The target is trehalose 6-phosphate phosphatase from Actinomycetes.

Target sequence: MTDPGRTLLALDFDGTLAPIVQDPASAWIHPGSLAALRRLGPVLRELTIITGRPVDQVRRLGRFEDGPGLDRMVVCGQYGAERWDAASGEVRQPHRPQAVSDLAARLPQWLEEHDASRIRIEDKGLAIALHTRGVAPGLLDELRPQIEALAAEVGLHLEPGRQVIELRSAGTDKGQTLRRVVGRVEPGAVIYAGDDLGDLPAFEEGIALREQGMDVTLVCSASDEQDALLALADVVLDGPDAVAAWLGDLADRFAPA

Starting minibinder sequence: SPLEEFLEKIKEFEEYYKKNKATPEEITEALYKLFQKFNEKYPELGEPFYDILEDFLKKLQKR

Co-folded model of the target and the binder:
């Protein structure tokens, strides 16, 4: 990891750059990480966010437009289904899948029929997320077989997470998205940072890239329950506070005053 | 108001940590935790709280 102009820095947002909080709309970026990213943006080959969040949410919570240094960054939202290029201001989005619309219409009644109206529904436009954080711990795990059957019936892929299940079209995950980013950017080195099972495909893509000769660093922002990422990580950091310190150190090396 | 209370708490933390020669990283972590407490209590004010936090941290970095 030696030349910033050849380096792709790709990061998840939640649990990596920002804490996991009860209200996802309130998950503001760690200010130390923001300061580091602003220093890194001008010197990196590319700075890319790969997130399950819609691009408009993460742009706001990340403060990416409120200061200098991030005018060449790229955000891949909804696992890569959306893309925002800071340089052009352009957002690329696919059409909302009919299966997502059908699911959204069915879910309130379906949850009631399963005694699960306490599960919160988040309509992300291209996906639906079901949340229990702070309300009904374990209920999603209990209903997972029934939710899997519903997903199969409407033709959607189930993506599990921490007290959340996301239902979206198959064919895009963070690994496939990282592969597309690498193909476009053609970097000499890749750093990927993430924290949960949604990042596992990106870690696995990183391993595959390394086996093909790429200089790859996999950074895990550890939490209590992500043993699969820990097994693949080159760097293990104790949550977003440690990620911020690590990014600061990287910025000191890559963008010295 | 909650914004005035937050600003007062930030200034108190600044005096304490500067007197104790805390590193910029230590100050940032302490102020971010303070921000998180206010943001949890008044989530509708998260953006102005963050504006205040960021303005303050920029001043610390200009030394």

Nothing here is measured in a lab: every structure and every effect is a computed prediction.

## Mutant 1

For the binder in complex with the target, combining Y32T, G46I and D51E is predicted to reduce affinity sharply. In the starting design, Y32 on helix 2 lies against target P19, I29, H30 and P31 and hydrogen-bonds to the backbone of target W28. On helix 3, G46 grazes target W28 and D51 forms a salt bridge with target R63.

The mutant has no reliable pose, so its contacts are unknown. Losing the large ring at position 32 is a plausible cause, but the swaps cannot be separated. The starting design remains the running best.

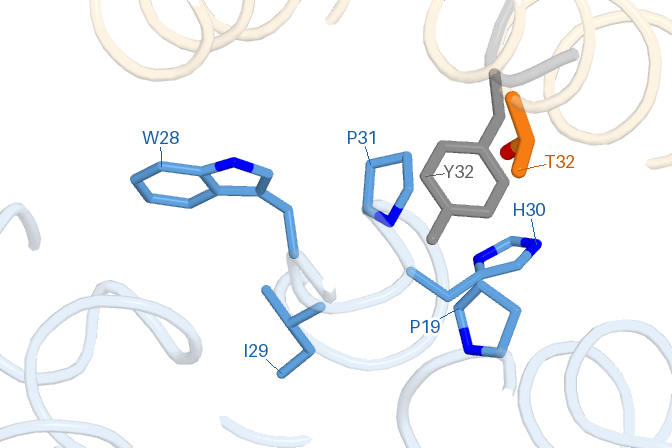
Y32T laid onto the earlier pose near target P19, W28 and P31, with the old side chain gray, the new one orange and target residues blue. In every panel, a dashed line is a polar contact in that particular model; the description keeps to bonds found in a majority of the models.

## Mutant 2

Applied to the running best, Y32F is predicted to favor binding. The ring still rests on target P19, H30 and P31, while the hydrogen bond to target W28 and, in this model, the contact with target I29 drop out. This largely nonpolar patch seems to suit a plain ring, perhaps because the hydroxyl costs more to take out of water than its bond repays. Y32F is carried forward.

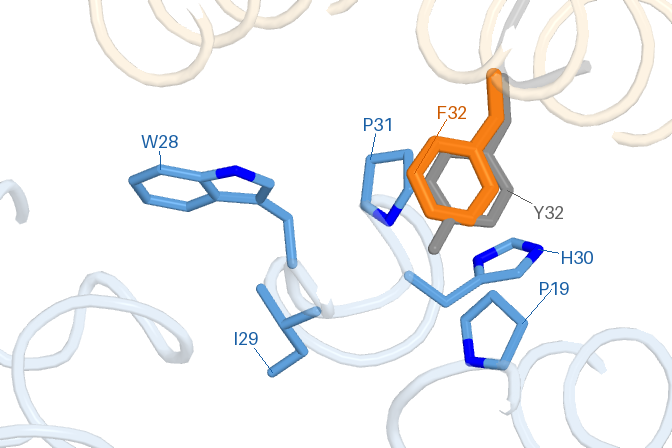
Y32F beside target P19, W28, I29, H30 and P31.

## Mutant 3

It would seem that K21G leaves predicted affinity where it was. Position 21 sits in a binder loop, where neither lysine nor glycine keeps in contact with the target. The swap is not kept.

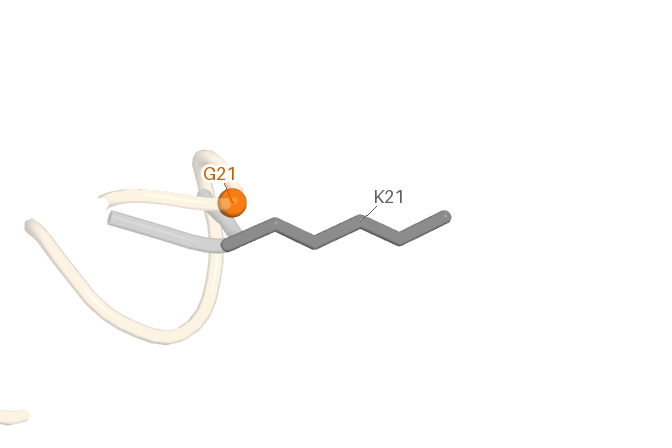
K21G, with no target residue close enough to draw.

## Mutant 4

What Y17L, E29N and E47D together do to modelled binding is strengthen it. Position 17 on helix 1 is off the interface before and after. On helix 2, N29 keeps E29's packing against target D241 without the like charge, and hydrogen-bonds to target H30, as E29 does in the starting design. On helix 3, E47 lies against target W28 but near the acidic target D66. The shorter D47 keeps that packing and engages target R63 through a salt bridge and a backbone hydrogen bond.

Elsewhere, binder N39 moves its hydrogen bond from the backbone of target S26 to target W28, and binder E54 loses its bridge to target R63. Relief of charge repulsion may explain the gain, though no swap is tested alone. All three are carried forward.

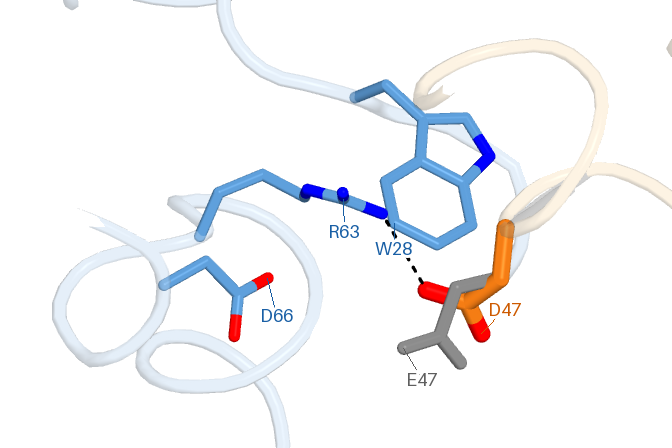
E47D beside target W28, R63 and D66.

## Mutant 5

On the updated running best, K21G is an affinity-neutral change in the prediction. The binder loop again makes no lasting target contact with either residue, and K21 stays.

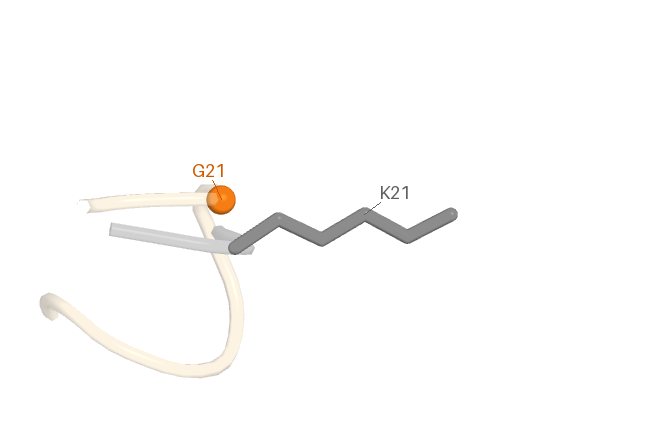
K21G, with no target residue within drawing range.

## Mutant 6

Applied to the running best, E8K, K11R and E26Q are computed to be binding-neutral. Positions 8 and 11 on helix 1 and position 26 on helix 2 do not engage the target in either form, which probably explains why even a charge reversal passes unnoticed. None is kept.

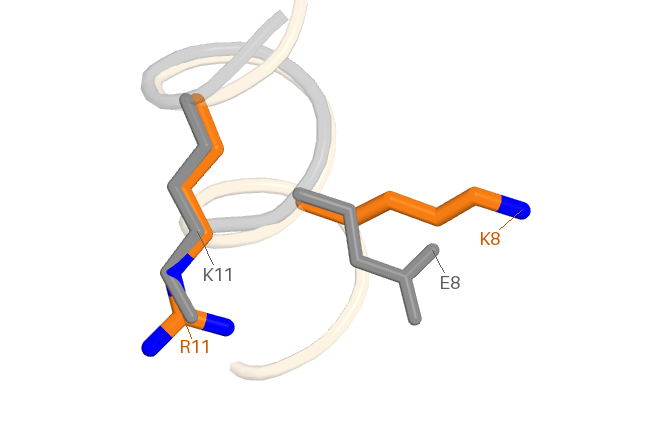
E8K and K11R, with no target residue near enough to show.

## Mutant 7

It would seem that E25V, F32N and Y50W leave predicted affinity far lower. V25 on helix 2 removes a like charge near target D249 and only brushes target A245. F32 covers target P19, I29, H30 and P31, whereas the small, polar N32 reaches only P31. On helix 3, W50 retains Y50's packing against target W28, P31, L34 and R63, but loses both the packing and the backbone hydrogen bond at target I29.

Binder N39 and D47 also let go of target W28, and D47 loses its backbone hydrogen bond with target R63. Disturbing the two aromatic positions is the likely cause, although their shares are unknown. The running best stands.

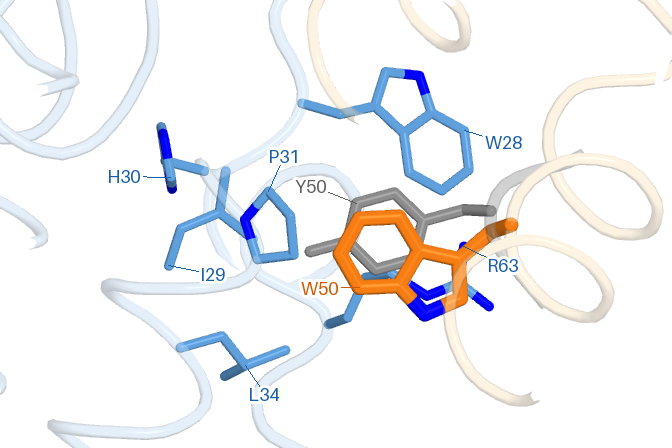
Y50W among target W28, I29, P31, L34 and R63.

## Mutant 8

What T28I does to predicted binding is leave it as is. Both side chains on helix 2 only skim target H30, P31 and G32, so the added hydrophobic bulk apparently finds little to bury. T28 stays.

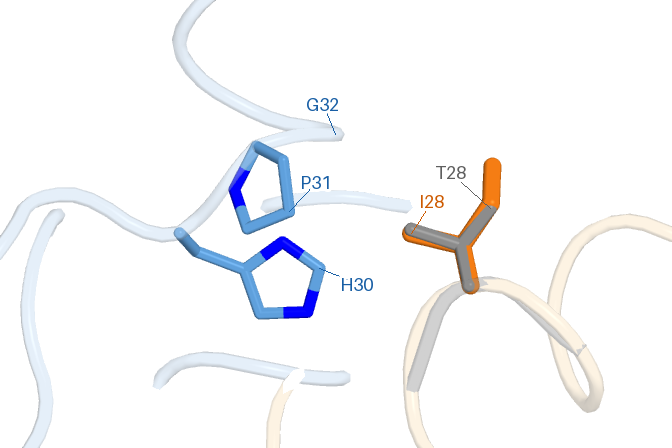
T28I near target H30, P31 and G32.

## Mutant 9

For the modelled complex, F32L with D47T and E54D is a strongly affinity-reducing change. In the running best, F32 covers the patch around target P31, D47 engages target W28 and R63, and E54 on helix 3 pairs with target R38. The mutant cannot be placed with confidence. Removing a ring, removing a charge and shortening a salt-bridge partner could each contribute. All three are dropped.

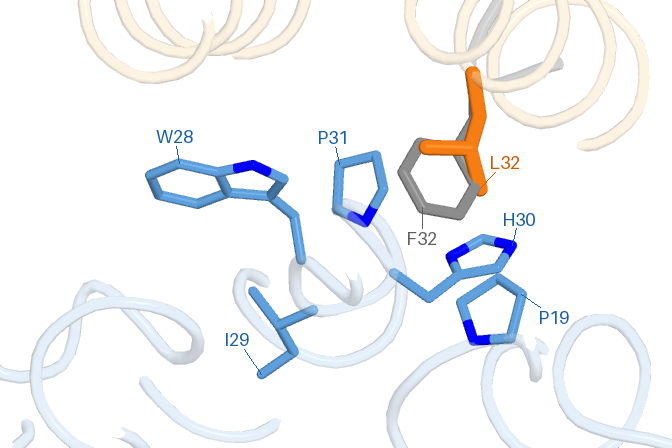
F32L with target P19, W28, I29, H30 and P31.

## Mutant 10

Applied to the running best, Y16E, K33R and N39V are expected to be binding-neutral. Position 16 on helix 1 stays off the interface. On helix 2, R33 preserves K33's salt bridge to target D241, while V39 replaces a hydrogen bond to target W28 with packing against it. Both target residues keep a partner, which may explain the even result. The swaps are not kept.

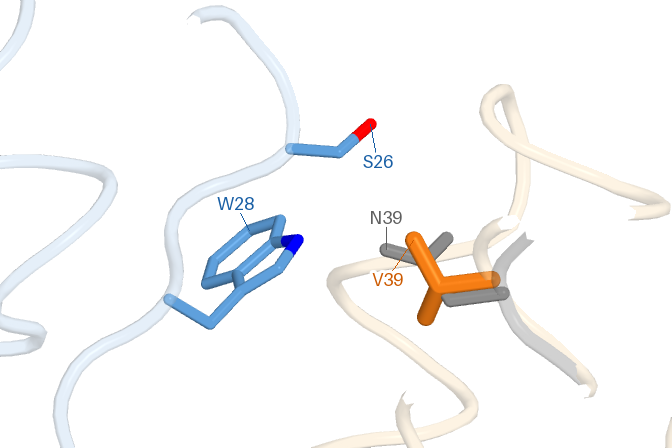
N39V beside target S26 and W28.

## Mutant 11

It would seem that K33R, E54L and L60A leave computed affinity about where it was. R33 again pairs with target D241, and position 60 on helix 3 has no stable target contact either way. L54 gives up the bridge to target R38 and leans on target L34, while binder Y50 loses packing against target I29, P31 and L34. The new nonpolar contact may offset these losses, and the bridge appears dispensable in this setting. The running best is unchanged.

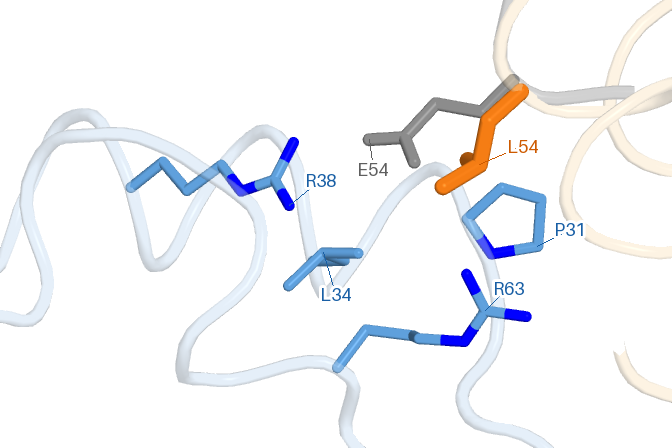
E54L near target P31, L34, R38 and R63.

## Mutant 12

What E54P does to predicted binding is weaken it greatly. The bridge to target R38 disappears with nothing in its place, and binder Y50 comes away from target L34. Mutant 11 tolerates both losses, so the likelier cause is proline itself, which lacks a backbone NH and may distort helix 3. E54 stays.

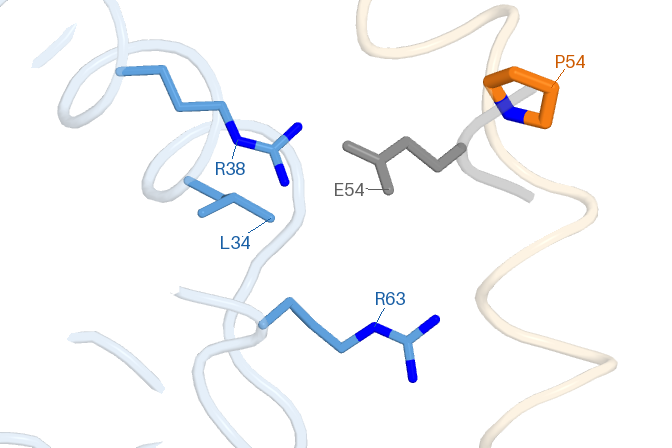
E54P near target L34, R38 and R63.

## Mutant 13

For the binder in complex with the target, E15A is predicted to be affinity-neutral. Neither residue at this helix 1 position holds a target contact, and the swap is set aside.

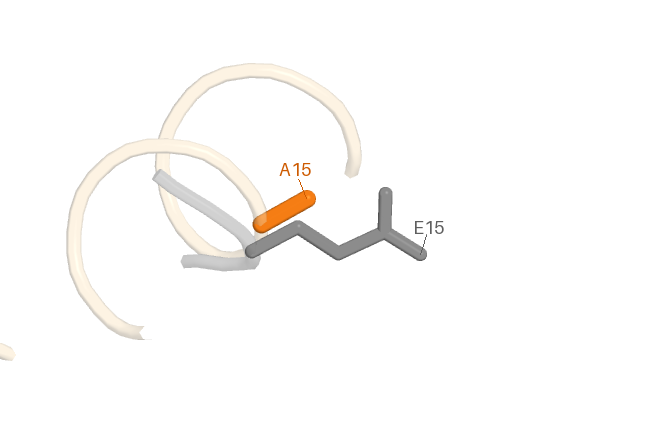
E15A, with no target residue close enough to draw.

## Mutant 14

Applied to the running best, D55M is binding-neutral in the model. Position 55 on helix 3 has no persistent target contact before or after. Nearby, binder L53 gains packing against target P31 and binder E54 regains its bridge to target R63. The contacts do not explain why this brings no benefit. D55 stays.

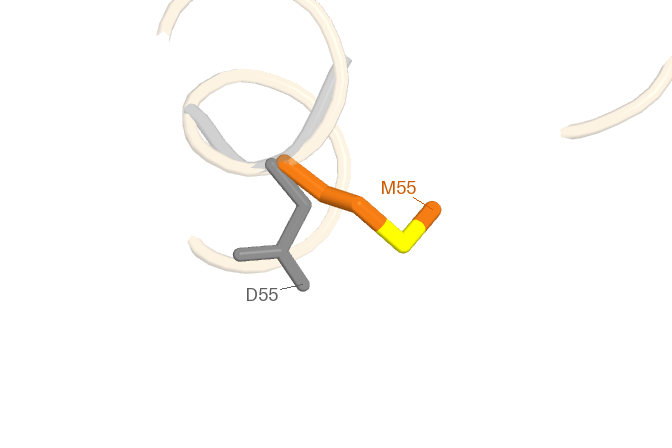
D55M, with no target residue within drawing range.

## Mutant 15

It would seem that F32Y, F35V and D51Y leave predicted affinity much lower. These swaps restore the hydroxyl at position 32, remove a helix 2 ring that rests on target W28, and take an acidic partner from target R63. No dependable pose emerges. Mutant 2 already suggests that tyrosine is less favorable at position 32, but the starting design docks with it, so the other swaps probably contribute. None is kept.

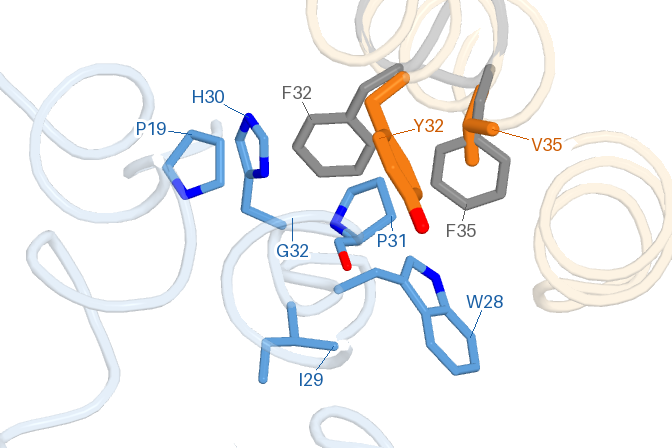
F32Y and F35V laid onto the earlier pose, near target P19, W28, H30 and P31.

## Mutant 16

What E40A does to computed binding is leave it essentially as is. Although helix 2 supplies much of the interface, position 40 does not engage the target as either residue. E40 stays.

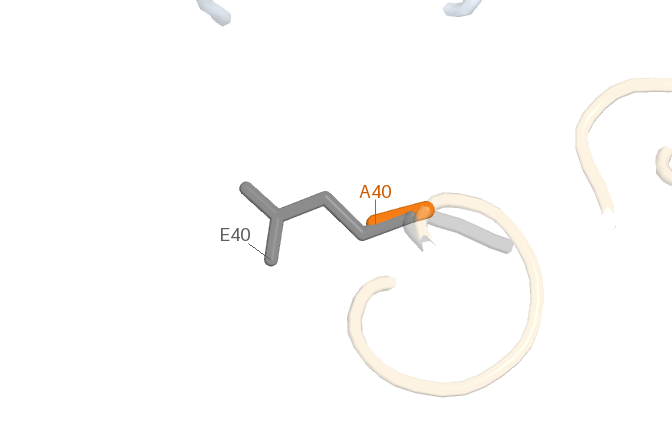
E40A, with no target residue near enough to show.

## Mutant 17

For the modelled complex, F35I with Q36F and L57H is an affinity-reducing change. I35 still meets target W28, and H57 on helix 3 still meets target P31. On helix 2, Q36 only grazes target P19 and V21, whereas F36 lies against both and against target W28.

Around target W28, binder N39 trades its hydrogen bond for packing and binder D47 does the reverse. N39 also bonds to target S26, and binder Y50 loses target P31. The added contacts may fail to repay a lost ring at position 35 or a more polar residue at 57, but the cause is not isolated. The swaps are dropped.

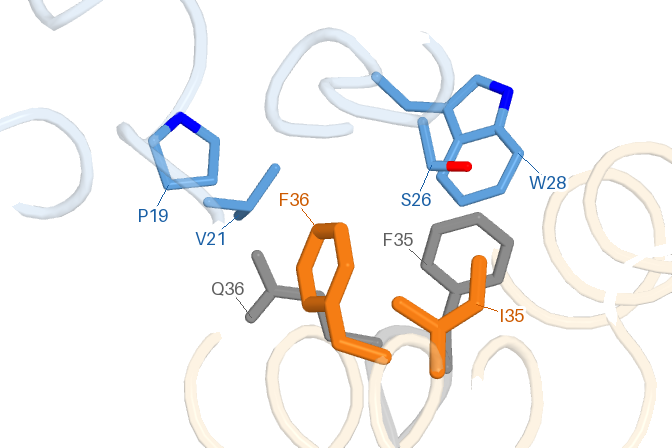
Q36F and F35I beside target P19, V21, S26 and W28.

## Mutant 18

Applied to the running best, K18L is predicted to be binding-neutral. This helix 1 position makes no lasting target contact as lysine or leucine, and the swap is not kept.

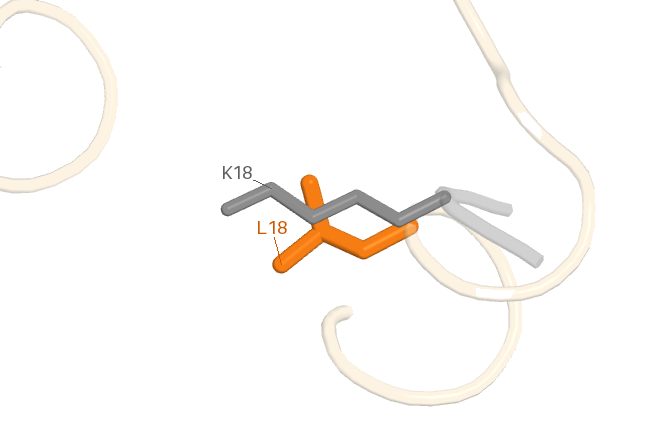
K18L, with no target residue close enough to draw.

## The overall best

Mutant 4 is the best design, carrying Y32F together with Y17L, E29N and E47D. It is predicted to bind better than the starting design, and its interface is modelled with confidence.

Final sequence: SPLEEFLEKIKEFEEYLKKNKATPEEITNALFKLFQKFNEKYPELGDPFYDILEDFLKKLQKR

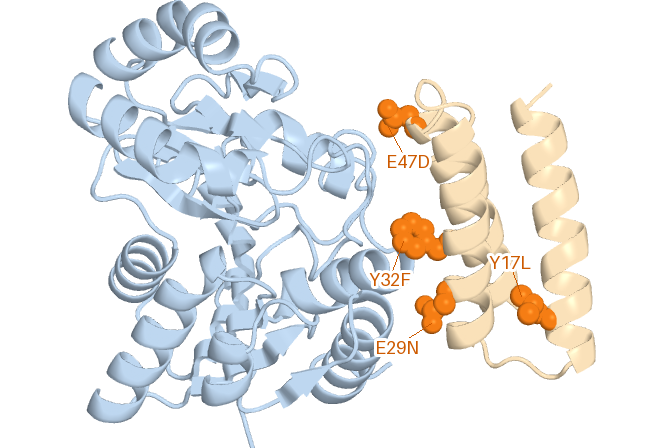
The whole final complex, with the target pale blue, the binder pale orange and side chains that differ from the start as orange spheres.

## What this target wants

The predictions favor a binder whose helices 2 and 3 lay aromatic rings over the target stretch from W28 to P31. The clearest preference is phenylalanine over tyrosine at binder position 32, and every mutant with a nonaromatic residue there fares far worse, always alongside other swaps. Binder F35 on target W28, binder Y50 at target I29 and binder L57 on target P31 also look worth keeping, though that evidence comes from combined swaps too.

Around this core, the predictions favor complementary charge. Binder D47 and D51 face target R63, while a neutral residue at binder position 29 and lysine or arginine at 33 face target D241. There seems to be room for asparagine or valine at binder position 39, and for glutamate or leucine at 54.

Swaps confined to positions off the interface bring no predicted gain. The predictions argue against proline at binder position 54 and, less directly, against shrinking the interface rings or placing acidic side chains beside target D66 and D241.